# Designing a nanobody against a LytTr domain

The target was a LytTr DNA-binding domain-containing protein from Sphingobacteriaceae. The binding site lay across several strands and their connecting loops, mixing hydrophobic side chains with charged and polar ones.

Target sequence: MKIRKDMNALIIAQEISESRNQETMRGTENHIFIRDTNVIRRLKLDDILFAEAMGDYVKLHTQEKLYAIHTKLKTVEERLPSCSFLRIHRSYIVALNKIDTFQGGSLQIGSRFLPVSDTYKKILNVRMNIL

Starting nanobody: DVQLVESGGGLVQPGGSLRLSCAYSGSIYSIDRMDWYRQAPGKERELVAGIPRFGSAYADSTNYADSVKGRFTISRDSAKNTVYLQMNSLKPEDTAVYYCNAVIEWYRGDINYWGQGTQVTVSS

Predicted structure:
């Protein structure tokens, strides 16, 4: 019966769509947790501007507060979504949508001018949506 | 927040030495550099010496005002959370209130924390 076949296919398609939506929502979650001294704190990814290596700590510049977390920059690079964040220097990871200017091997986020290593310049130009 | 407490000031004869201490506490892992400033009566506050938050692990380096080069040495003891200013061959023109300063370089501009200062007087 053609109508019953279409109903079964719709049920299966709906189950696949619901599973795909769940995976998509997990893959598009917009937060990360950091260890801020004795507190595990949620941060919105959209509030993160850039990360800066500082010896045994990484300084995480956010919209409202600056956090120093006890970790390596490589670990931060692995945990931040690569679609939104890019390593630009041995000491810096930036949020691509927060860059104000880029000129002469230096990019600006707010009052900070951050160096871009030669090896990252081509990648950065590709990842920036330059008209 | 960062708290800074200076100590070690006092009265000393010309040619003498003093060591100033600045104990820092609070949110100290965000600090990018520590500086010593001084202010003589009727003068503006001026930079004396600065040191990065970690030794030479980064591109930052110690720096000195020309007037104190070769006589003053800034240093840090990270185990004691203390920055020092060793002042040798003191001159009357070194008389001032000396202030410890901590700088946090943030995307919205630098955040500065200051101690209350310690008086250094170089006089016969």
């Amino acid at each position: 019966m053609k109508i019953r076949k279409d109903m079964n296919a719709l049920i299966i398609a709906q189950e696949i769509s619901e599973s795909r939506n769940q995976e998509t929502m997990r893959g598009t979650e917009n937060h990360i947790f950091i260890r801020d001294t004795n507190v595990i704190r949620r941060l919105k990814l959209d509030d993160i501007l850039f990360a800066e290596a500082m010896g045994d700590y990484v300084k995480l510049h956010t919209q409202e507060k600056l956090y120093a977390i006890h970790t390596k920059l490589k670990t931060v690079e692995e945990r931040l979504p690569s679609c939104s964040f890019l390593r630009i220097h041995r000491s810096y990871i930036v949020a691509l949508n927060k860059i104000d200017t880029f000129q002469g091997g230096s990019l600006q986020i707010g009052s900070r001018f951050l160096p871009v290593s030669d090896t990252y310049k081509k990648i950065l130009n590709v990842r920036m949506n330059i008209l | 927040d960062v708290q800074l407490v200076e100590s070690g000031g006092g009265l000393v004869q010309p040619g003498g030495s003093l060591r100033l201490s600045c104990a820092y506490s609070g949110s100290i892992y965000s600090i990018d550099r520590m500086d010593w400033y001084r202010q003589a009566p009727g003068k503006e506050r001026e930079l004396v010496a600065g040191i990065p938050r970690f030794g030479s692990a980064y591109a930052d380096s110690t720096n000195y005002a020309d007037s104190v080069k070769g006589r003053f040495t800034i240093s840090r003891d990270s185990a004691k959370n203390t920055v020092y200013l060793q002042m040798n061959s003191l001159k009357p023109e070194d008389t001032a209130v000396y202030y410890c300063n901590a700088v946090i370089e943030w995307y919205r501009g630098d955040i500065n924390y200051w101690g209350q200062g310690t008086q250094v007087t170089v006089s016969s």

All structures and binding outcomes here were estimated computationally, and none was measured. Residues are numbered sequentially along each chain rather than by an antibody convention.

At the start, the binder's CDR1 loop met target Tyr57 and Lys59, CDR2 rested on target Met54, and CDR3 reached the region around target Gln63 and Ser111. Each variant was built on, and compared with, the best design so far, called the working design. All substitutions were in the binder.

## Ser30→Leu/Glu105→Tyr

Ser30→Leu/Glu105→Tyr was predicted to improve binding. In CDR1, Leu30 kept serine's backbone hydrogen bond to target Lys59 and added packing against target Lys59, Leu66, Tyr67 and Ala68. In CDR3, Tyr105 lay against target Arg112, replacing glutamate's backbone hydrogen bonds to target Lys59 and Arg112. The added nonpolar contact probably outweighed some packing lost by binder Trp106. This became the working design.

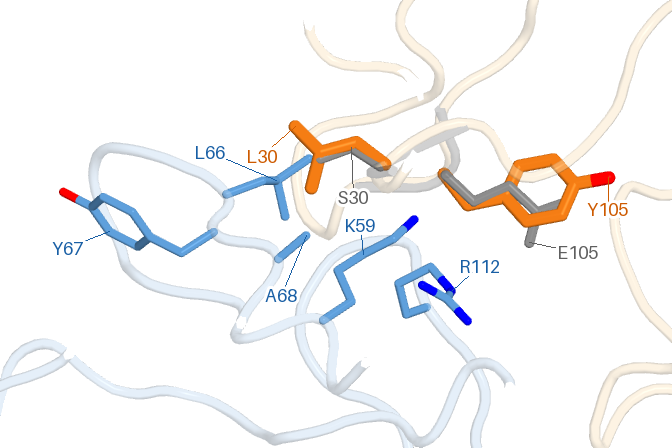
Ser30→Leu/Glu105→Tyr, with old side chains in gray, new ones in orange, and target Lys59, Leu66, Tyr67, Ala68 and Arg112 in blue. The close-ups each come from a single predicted structure, whose polar contacts are dashed; the description keeps to bonds found in a majority of the models.

## Tyr29→Leu/Phe54→Tyr/Tyr107→Met

For the Tyr29→Leu/Phe54→Tyr/Tyr107→Met variant, predicted affinity declined sharply. No reliable bound arrangement emerged. Binder Tyr29 had packed against target Tyr57, while Phe54 only grazed target Met54. Binder Tyr107 had packed against target Leu49, Gln63 and Gly110 and hydrogen-bonded to target Gln63 and Ser111, making it the likeliest costly loss.

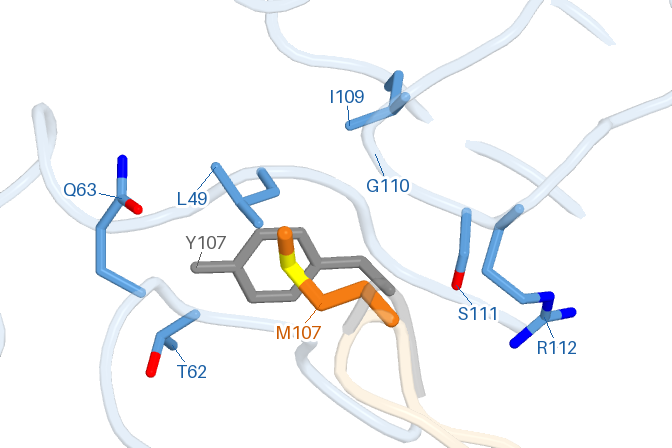
Tyr107→Met beside target Leu49, Gln63, Gly110 and Ser111.

## Tyr105→Ile/Tyr107→Val/Ile111→Thr

With Tyr105→Ile/Tyr107→Val/Ile111→Thr in place, the binder was expected to bind far worse. Its placement became uncertain. CDR3 gave up the rings that had met target Arg112 and Leu49, along with an isoleucine that brushed target Leu66. Valine has neither tyrosine's reach nor its hydroxyl, which may have contributed.

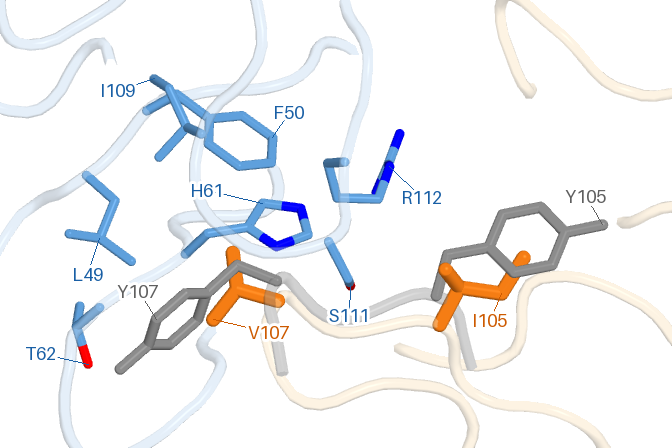
Tyr107→Val and Tyr105→Ile near target Leu49, Phe50, Ser111 and Arg112.

## Leu30→Ser/Trp106→Tyr

Leu30→Ser/Trp106→Tyr rendered the binder less potent in the prediction. Binder Ser30 kept the backbone bond to target Lys59 but lost leucine's packing. Binder Tyr106 preserved tryptophan's contacts with target Leu66 and Ser111, adding packing on target Lys65 and hydrogen bonds to the target backbone at Thr62, Gln63 and Lys65. The lost leucine therefore seemed the likelier cause.

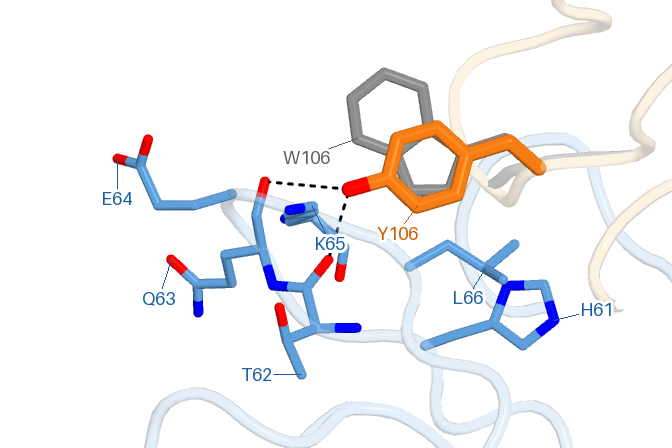
Trp106→Tyr beside target Thr62, Gln63, Lys65 and Leu66.

## Tyr29→Arg/Ile31→Thr/Tyr107→Asp

For the Tyr29→Arg/Ile31→Thr/Tyr107→Asp variant, computed affinity fell steeply. The complex could not be modelled with confidence. Charges replaced the rings that had met target Tyr57 and Leu49, while binder Ile31 had only skimmed target Met54. Burying aspartate beside leucine would probably be costly, since a carboxylate needs water or polar partners.

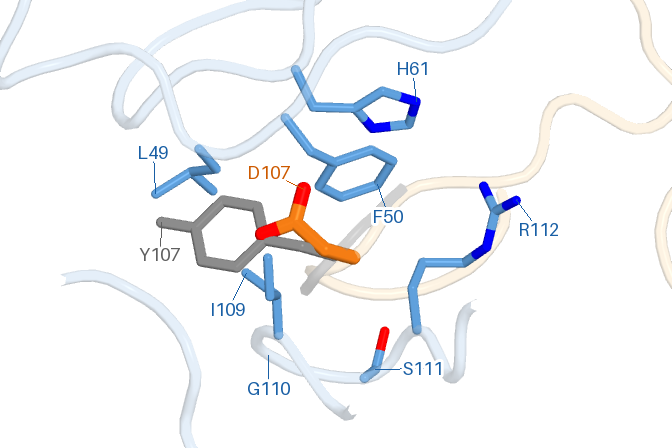
Tyr107→Asp near target Leu49, Phe50, Ile109 and Ser111.

## Leu30→Ser/Trp106→Phe/Ile111→Thr

Introducing Leu30→Ser/Trp106→Phe/Ile111→Thr greatly lowered predicted affinity. Binder Ser30 now made only glancing contacts, and Thr111 lost isoleucine's light touch on target Leu66. Binder Phe106 packed against target Glu64, Lys65 and Leu66 but lost the backbone bond to target Ser111. Binder Tyr105 also left target Arg112, suggesting that several losses added up.

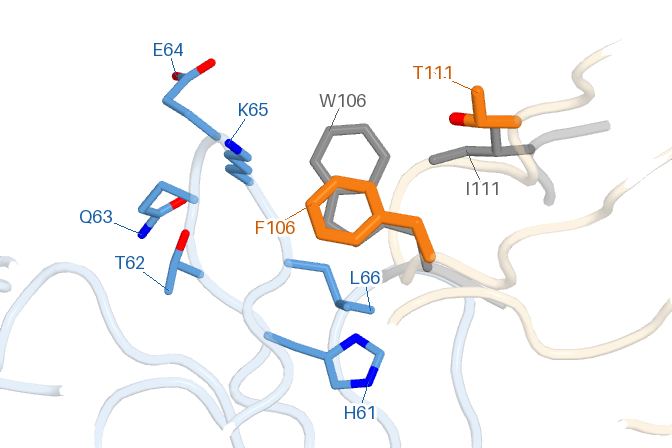
Trp106→Phe and Ile111→Thr near target Glu64, Lys65 and Leu66.

## Tyr58→Asn/Trp106→Tyr/Arg108→Lys

Tyr58→Asn/Trp106→Tyr/Arg108→Lys improved modelled binding. Binder Tyr106 again hydrogen-bonded to the target backbone at Thr62, Gln63 and Lys65, this time with binder Leu30 retained. A hydroxyl on a rigid ring can reach exposed backbone groups, which may have helped.

There were also losses. In CDR2, Asn58 gave up tyrosine's contacts with target Phe113 and Pro115. Binder Lys108 kept a hydrogen bond to the backbone of target Gln63 but lacked arginine's salt bridge with target Glu64. All three substitutions entered the working design.

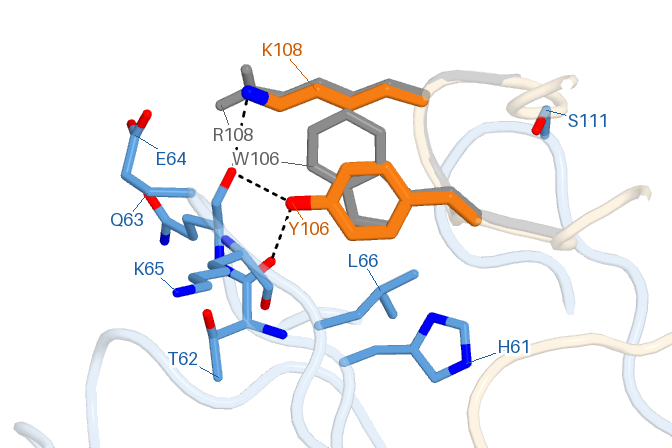
Trp106→Tyr and Arg108→Lys beside target Thr62, Gln63, Glu64 and Lys65.

## Tyr29→Asp/Arg53→Leu/Tyr106→Leu

For the Tyr29→Asp/Arg53→Leu/Tyr106→Leu variant, expected affinity declined drastically. No dependable pose was found, even with binder Tyr107 intact. Binder Arg53 had been marginal at target Met54, so suspicion fell on losing the ring against target Tyr57 and the hydroxyl near target Thr62.

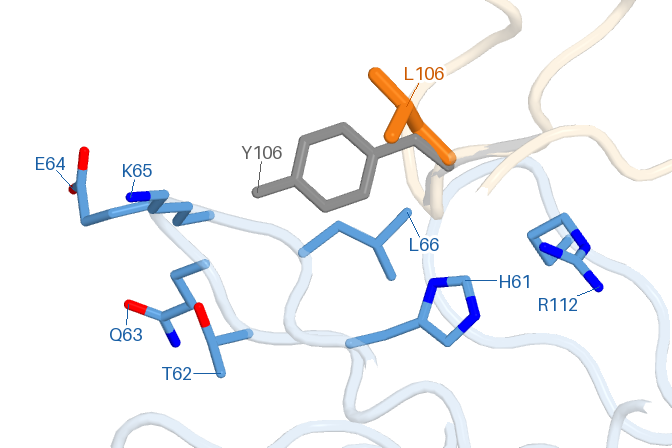
Tyr106→Leu near target Thr62, Gln63, Lys65 and Leu66.

## Ile104→Leu/Tyr106→His/Tyr107→Ser

With Ile104→Leu/Tyr106→His/Tyr107→Ser, the binder was predicted to bind much worse. Its position on the target was unresolved. Binder Ile104 had only brushed target Lys59 and Leu66, whereas the two tyrosines had supplied much of CDR3's packing and hydrogen bonding. The shorter histidine and serine probably could not span the same distances.

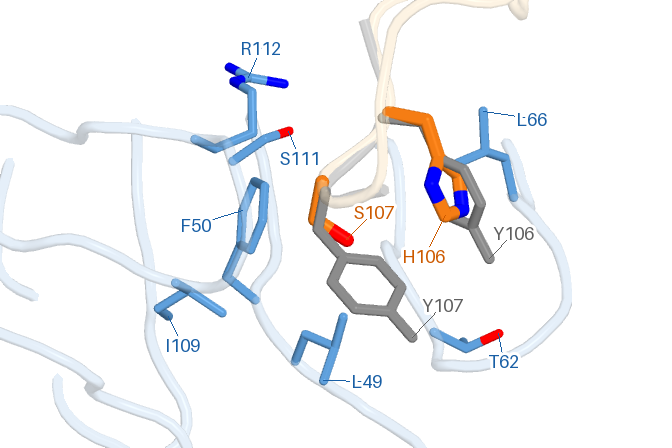
Tyr106→His and Tyr107→Ser near target Leu49, Thr62, Leu66 and Ser111.

## Tyr105→Arg/Tyr106→Trp/Lys108→Arg

Tyr105→Arg/Tyr106→Trp/Lys108→Arg left predicted potency about the same. Binder Arg105 lost tyrosine's packing on target Arg112. Binder Trp106 packed against target His61, Glu64 and Leu66, keeping only the Thr62 bond among tyrosine's hydrogen bonds to the target. Binder Arg108 restored the salt bridge with target Glu64. Gains and losses apparently balanced, and the working design stayed unchanged.

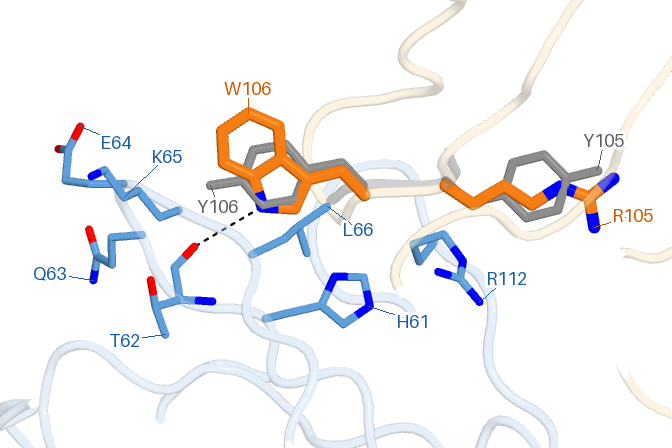
Tyr106→Trp and Tyr105→Arg beside target His61, Glu64, Leu66 and Arg112.

## Phe54→Arg/Tyr107→Leu/Gly109→Asn

For the Phe54→Arg/Tyr107→Leu/Gly109→Asn variant, modelled affinity fell far below the working design's. No convincing complex formed. Binder Phe54 had packed against target Met54, and the backbones of binder Tyr107 and Gly109 had both bonded to target Ser111. Leucine lacks the ring and hydroxyl, and replacing flexible glycine may also have strained the loop.

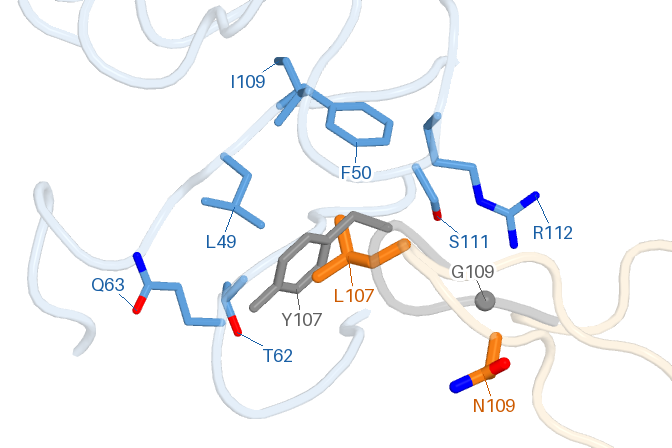
Tyr107→Leu and Gly109→Asn near target Leu49, Gln63 and Ser111.

## Leu30→Glu/Ile31→Phe/Tyr107→Met

Introducing Leu30→Glu/Ile31→Phe/Tyr107→Met severely lowered computed affinity. The binder could not be placed reliably. Glutamate put a charge where leucine had packed against target Leu66 and Ala68, phenylalanine enlarged a residue that scarcely met target Met54, and CDR3 lost its ring at target Leu49. Both loops may have suffered.

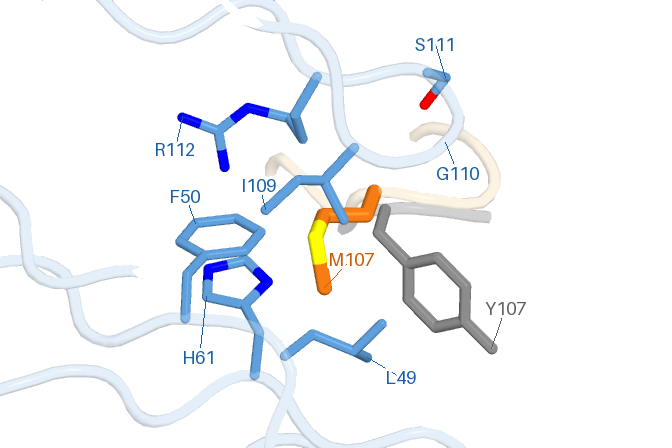
Tyr107→Met, laid onto the earlier design's pose, near target Leu49, Phe50 and Ser111.

## Leu30→Phe/Ile111→Thr

Leu30→Phe/Ile111→Thr greatly weakened predicted binding. Binder Phe30 met the same target residues as leucine, and Thr111 lost only a faint contact with target Leu66, so the contacts did not explain the drop. Perhaps the ring fitted poorly, or Ile111 had supported the shape of CDR3.

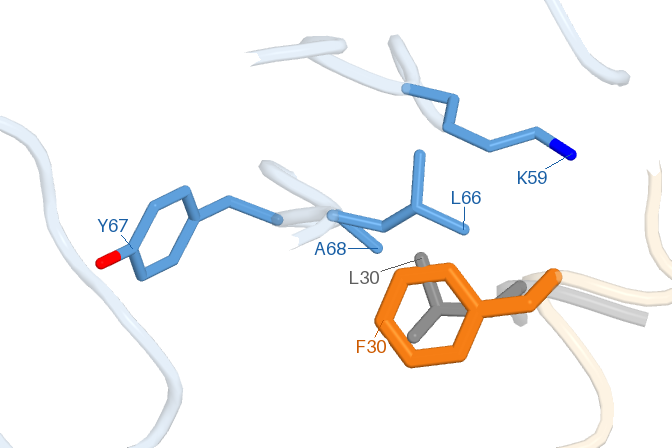
Leu30→Phe against target Lys59, Leu66, Tyr67 and Ala68.

## Arg53→Met/Phe54→Pro/Ala57→Pro

For the Arg53→Met/Phe54→Pro/Ala57→Pro variant, predicted affinity improved. Binder Pro57 packed against target Glu52, Ala53 and Ser91, where alanine had made no lasting contact. Binder Met53, like arginine before it, only grazed target Met54, and Pro54 gave up phenylalanine's packing there.

Unchanged CDR2 residues also engaged. Binder Gly55 formed a backbone hydrogen bond with the target's own Gly55, binder Ser56 packed against target Met54, and binder Asn58 hydrogen-bonded to target Arg112. Proline restricts the backbone, so the substitutions may together have set the loop in a better-fitting shape. This became the working design.

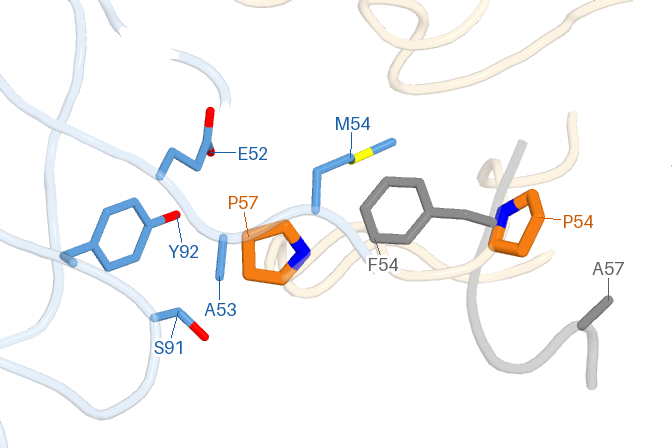
Ala57→Pro and Phe54→Pro, with the old binder laid onto the new pose, beside target Glu52, Ala53, Met54 and Ser91.

## Gly55→Val/Ser56→Tyr/Tyr107→Ser

With Gly55→Val/Ser56→Tyr/Tyr107→Ser in place, the binder was expected to bind far more weakly. Binder Val55 lost the bond to target Gly55, Tyr56 met target Arg90 instead of Met54, and Asn58 let go of target Arg112. Binder Ser107 kept the backbone bonds to target Ser111 and met target Phe50 and His61, but lost target Leu49 and Gln63. Backbone bonding alone seemed insufficient.

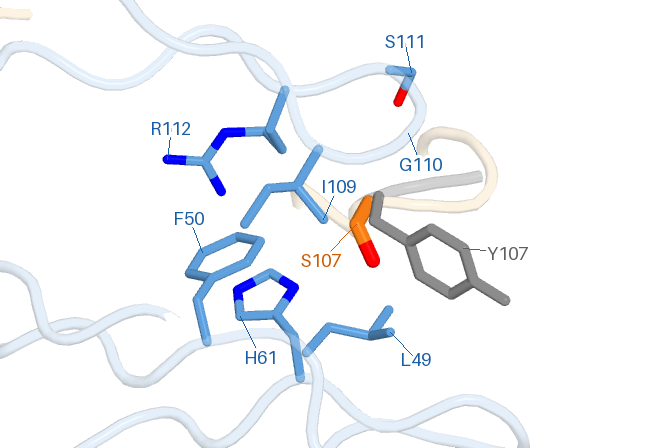
Tyr107→Ser near target Leu49, Phe50, His61 and Ser111.

## Asn58→Tyr/Tyr106→Gly/Lys108→Arg

Asn58→Tyr/Tyr106→Gly/Lys108→Arg made the binder less potent in the model. Binder Tyr58 kept the hydrogen bond to target Arg112 and added packing there. However, binder Gly106 lost tyrosine's packing and hydrogen bonds, and Arg108 no longer bonded to target Gln63. The CDR3 losses probably outweighed the gain, and the variant was dropped.

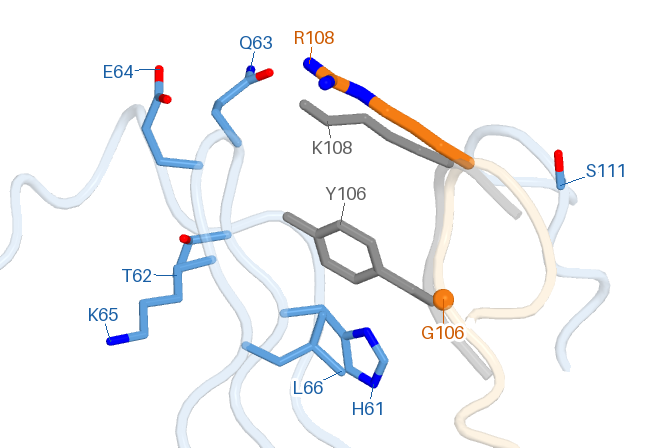
Tyr106→Gly and Lys108→Arg near target Thr62, Gln63, Lys65 and Leu66.

## Tyr105→Ile/Lys108→Leu

For the Tyr105→Ile/Lys108→Leu variant, computed affinity fell. Binder Ile105 still packed against target Arg112, though its backbone bond switched to target Lys59. Binder Leu108, with no side-chain donor, lost the bond to target Gln63. Contacts from binder Ser56, Pro57 and Tyr106 also dropped away, suggesting a wider shift.

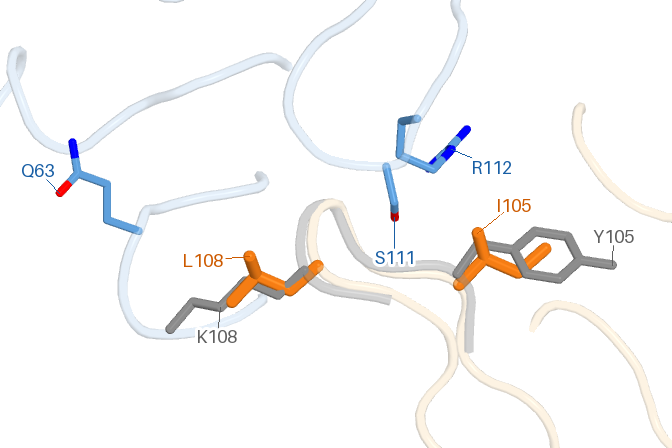
Tyr105→Ile and Lys108→Leu near target Gln63, Ser111 and Arg112.

## Pro57→Asp/Tyr105→Ile/Tyr106→Gly

Introducing Pro57→Asp/Tyr105→Ile/Tyr106→Gly lowered predicted affinity steeply. Binder Asp57 traded proline's packing for a hydrogen bond to target Ser91, and binder Gly55 and Ser56 lost their contacts. Binder Gly106 again left only faint contacts. Binder Ile105 preserved tyrosine's interactions with target Arg112, so the other two substitutions seemed likelier causes.

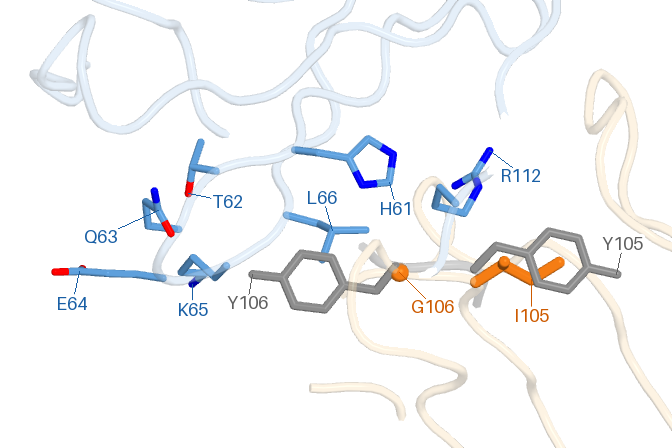
Tyr106→Gly and Tyr105→Ile near target Thr62, Lys65, Leu66 and Arg112.

## The final design and what the predictions favored

The best design carried Ser30→Leu/Arg53→Met/Phe54→Pro/Ala57→Pro/Tyr58→Asn/Glu105→Tyr/Trp106→Tyr/Arg108→Lys. Its interface was modelled with confidence, and it was predicted to bind far better than the starting nanobody.

Final sequence: DVQLVESGGGLVQPGGSLRLSCAYSGSIYLIDRMDWYRQAPGKERELVAGIPMPGSPNADSTNYADSVKGRFTISRDSAKNTVYLQMNSLKPEDTAVYYCNAVIYYYKGDINYWGQGTQVTVSS

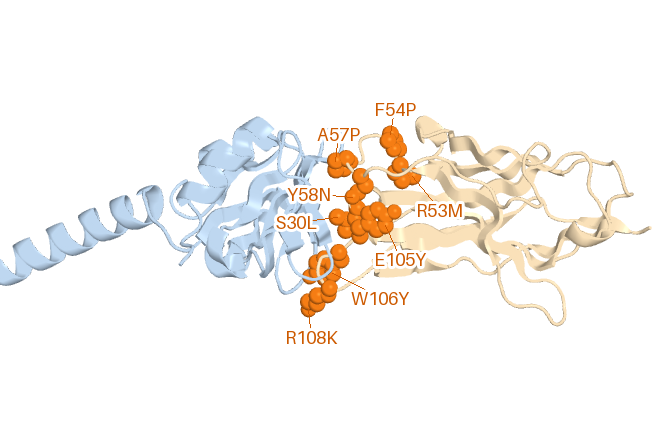
The whole final complex, with the target pale blue, the binder pale orange, and side chains differing from the start as orange spheres.

No substitution was tried alone, so these preferences are inferences. In CDR3, the predictions most consistently favored binder Tyr107, packed against target Leu49 and bonded to target Gln63 and Ser111. Every variant replacing it fared far worse. Binder position 106 suited a large aromatic with a hydrogen-bond donor, tyrosine or tryptophan, facing the target loop from Thr62 to Lys65. Lysine or arginine at binder position 108 could bond to target Gln63, while binder position 105, a tyrosine against target Arg112, seemed more tolerant.

In CDR1, the predictions favored binder Tyr29 against target Tyr57 and the medium-sized, hydrophobic Leu30 against target Lys59 and Leu66 to Ala68. In CDR2, they favored a compact, proline-containing loop around target Met54, with binder Gly55 and Pro57 lying close to the target.

The changes to avoid, by these predictions, were shrinking the CDR3 tyrosines at 106 and 107, putting charges at binder positions 29, 30, 57 or 107, adding bulk at binder positions 55 and 56, and replacing binder Ile111 with threonine, despite its slight contact with the target.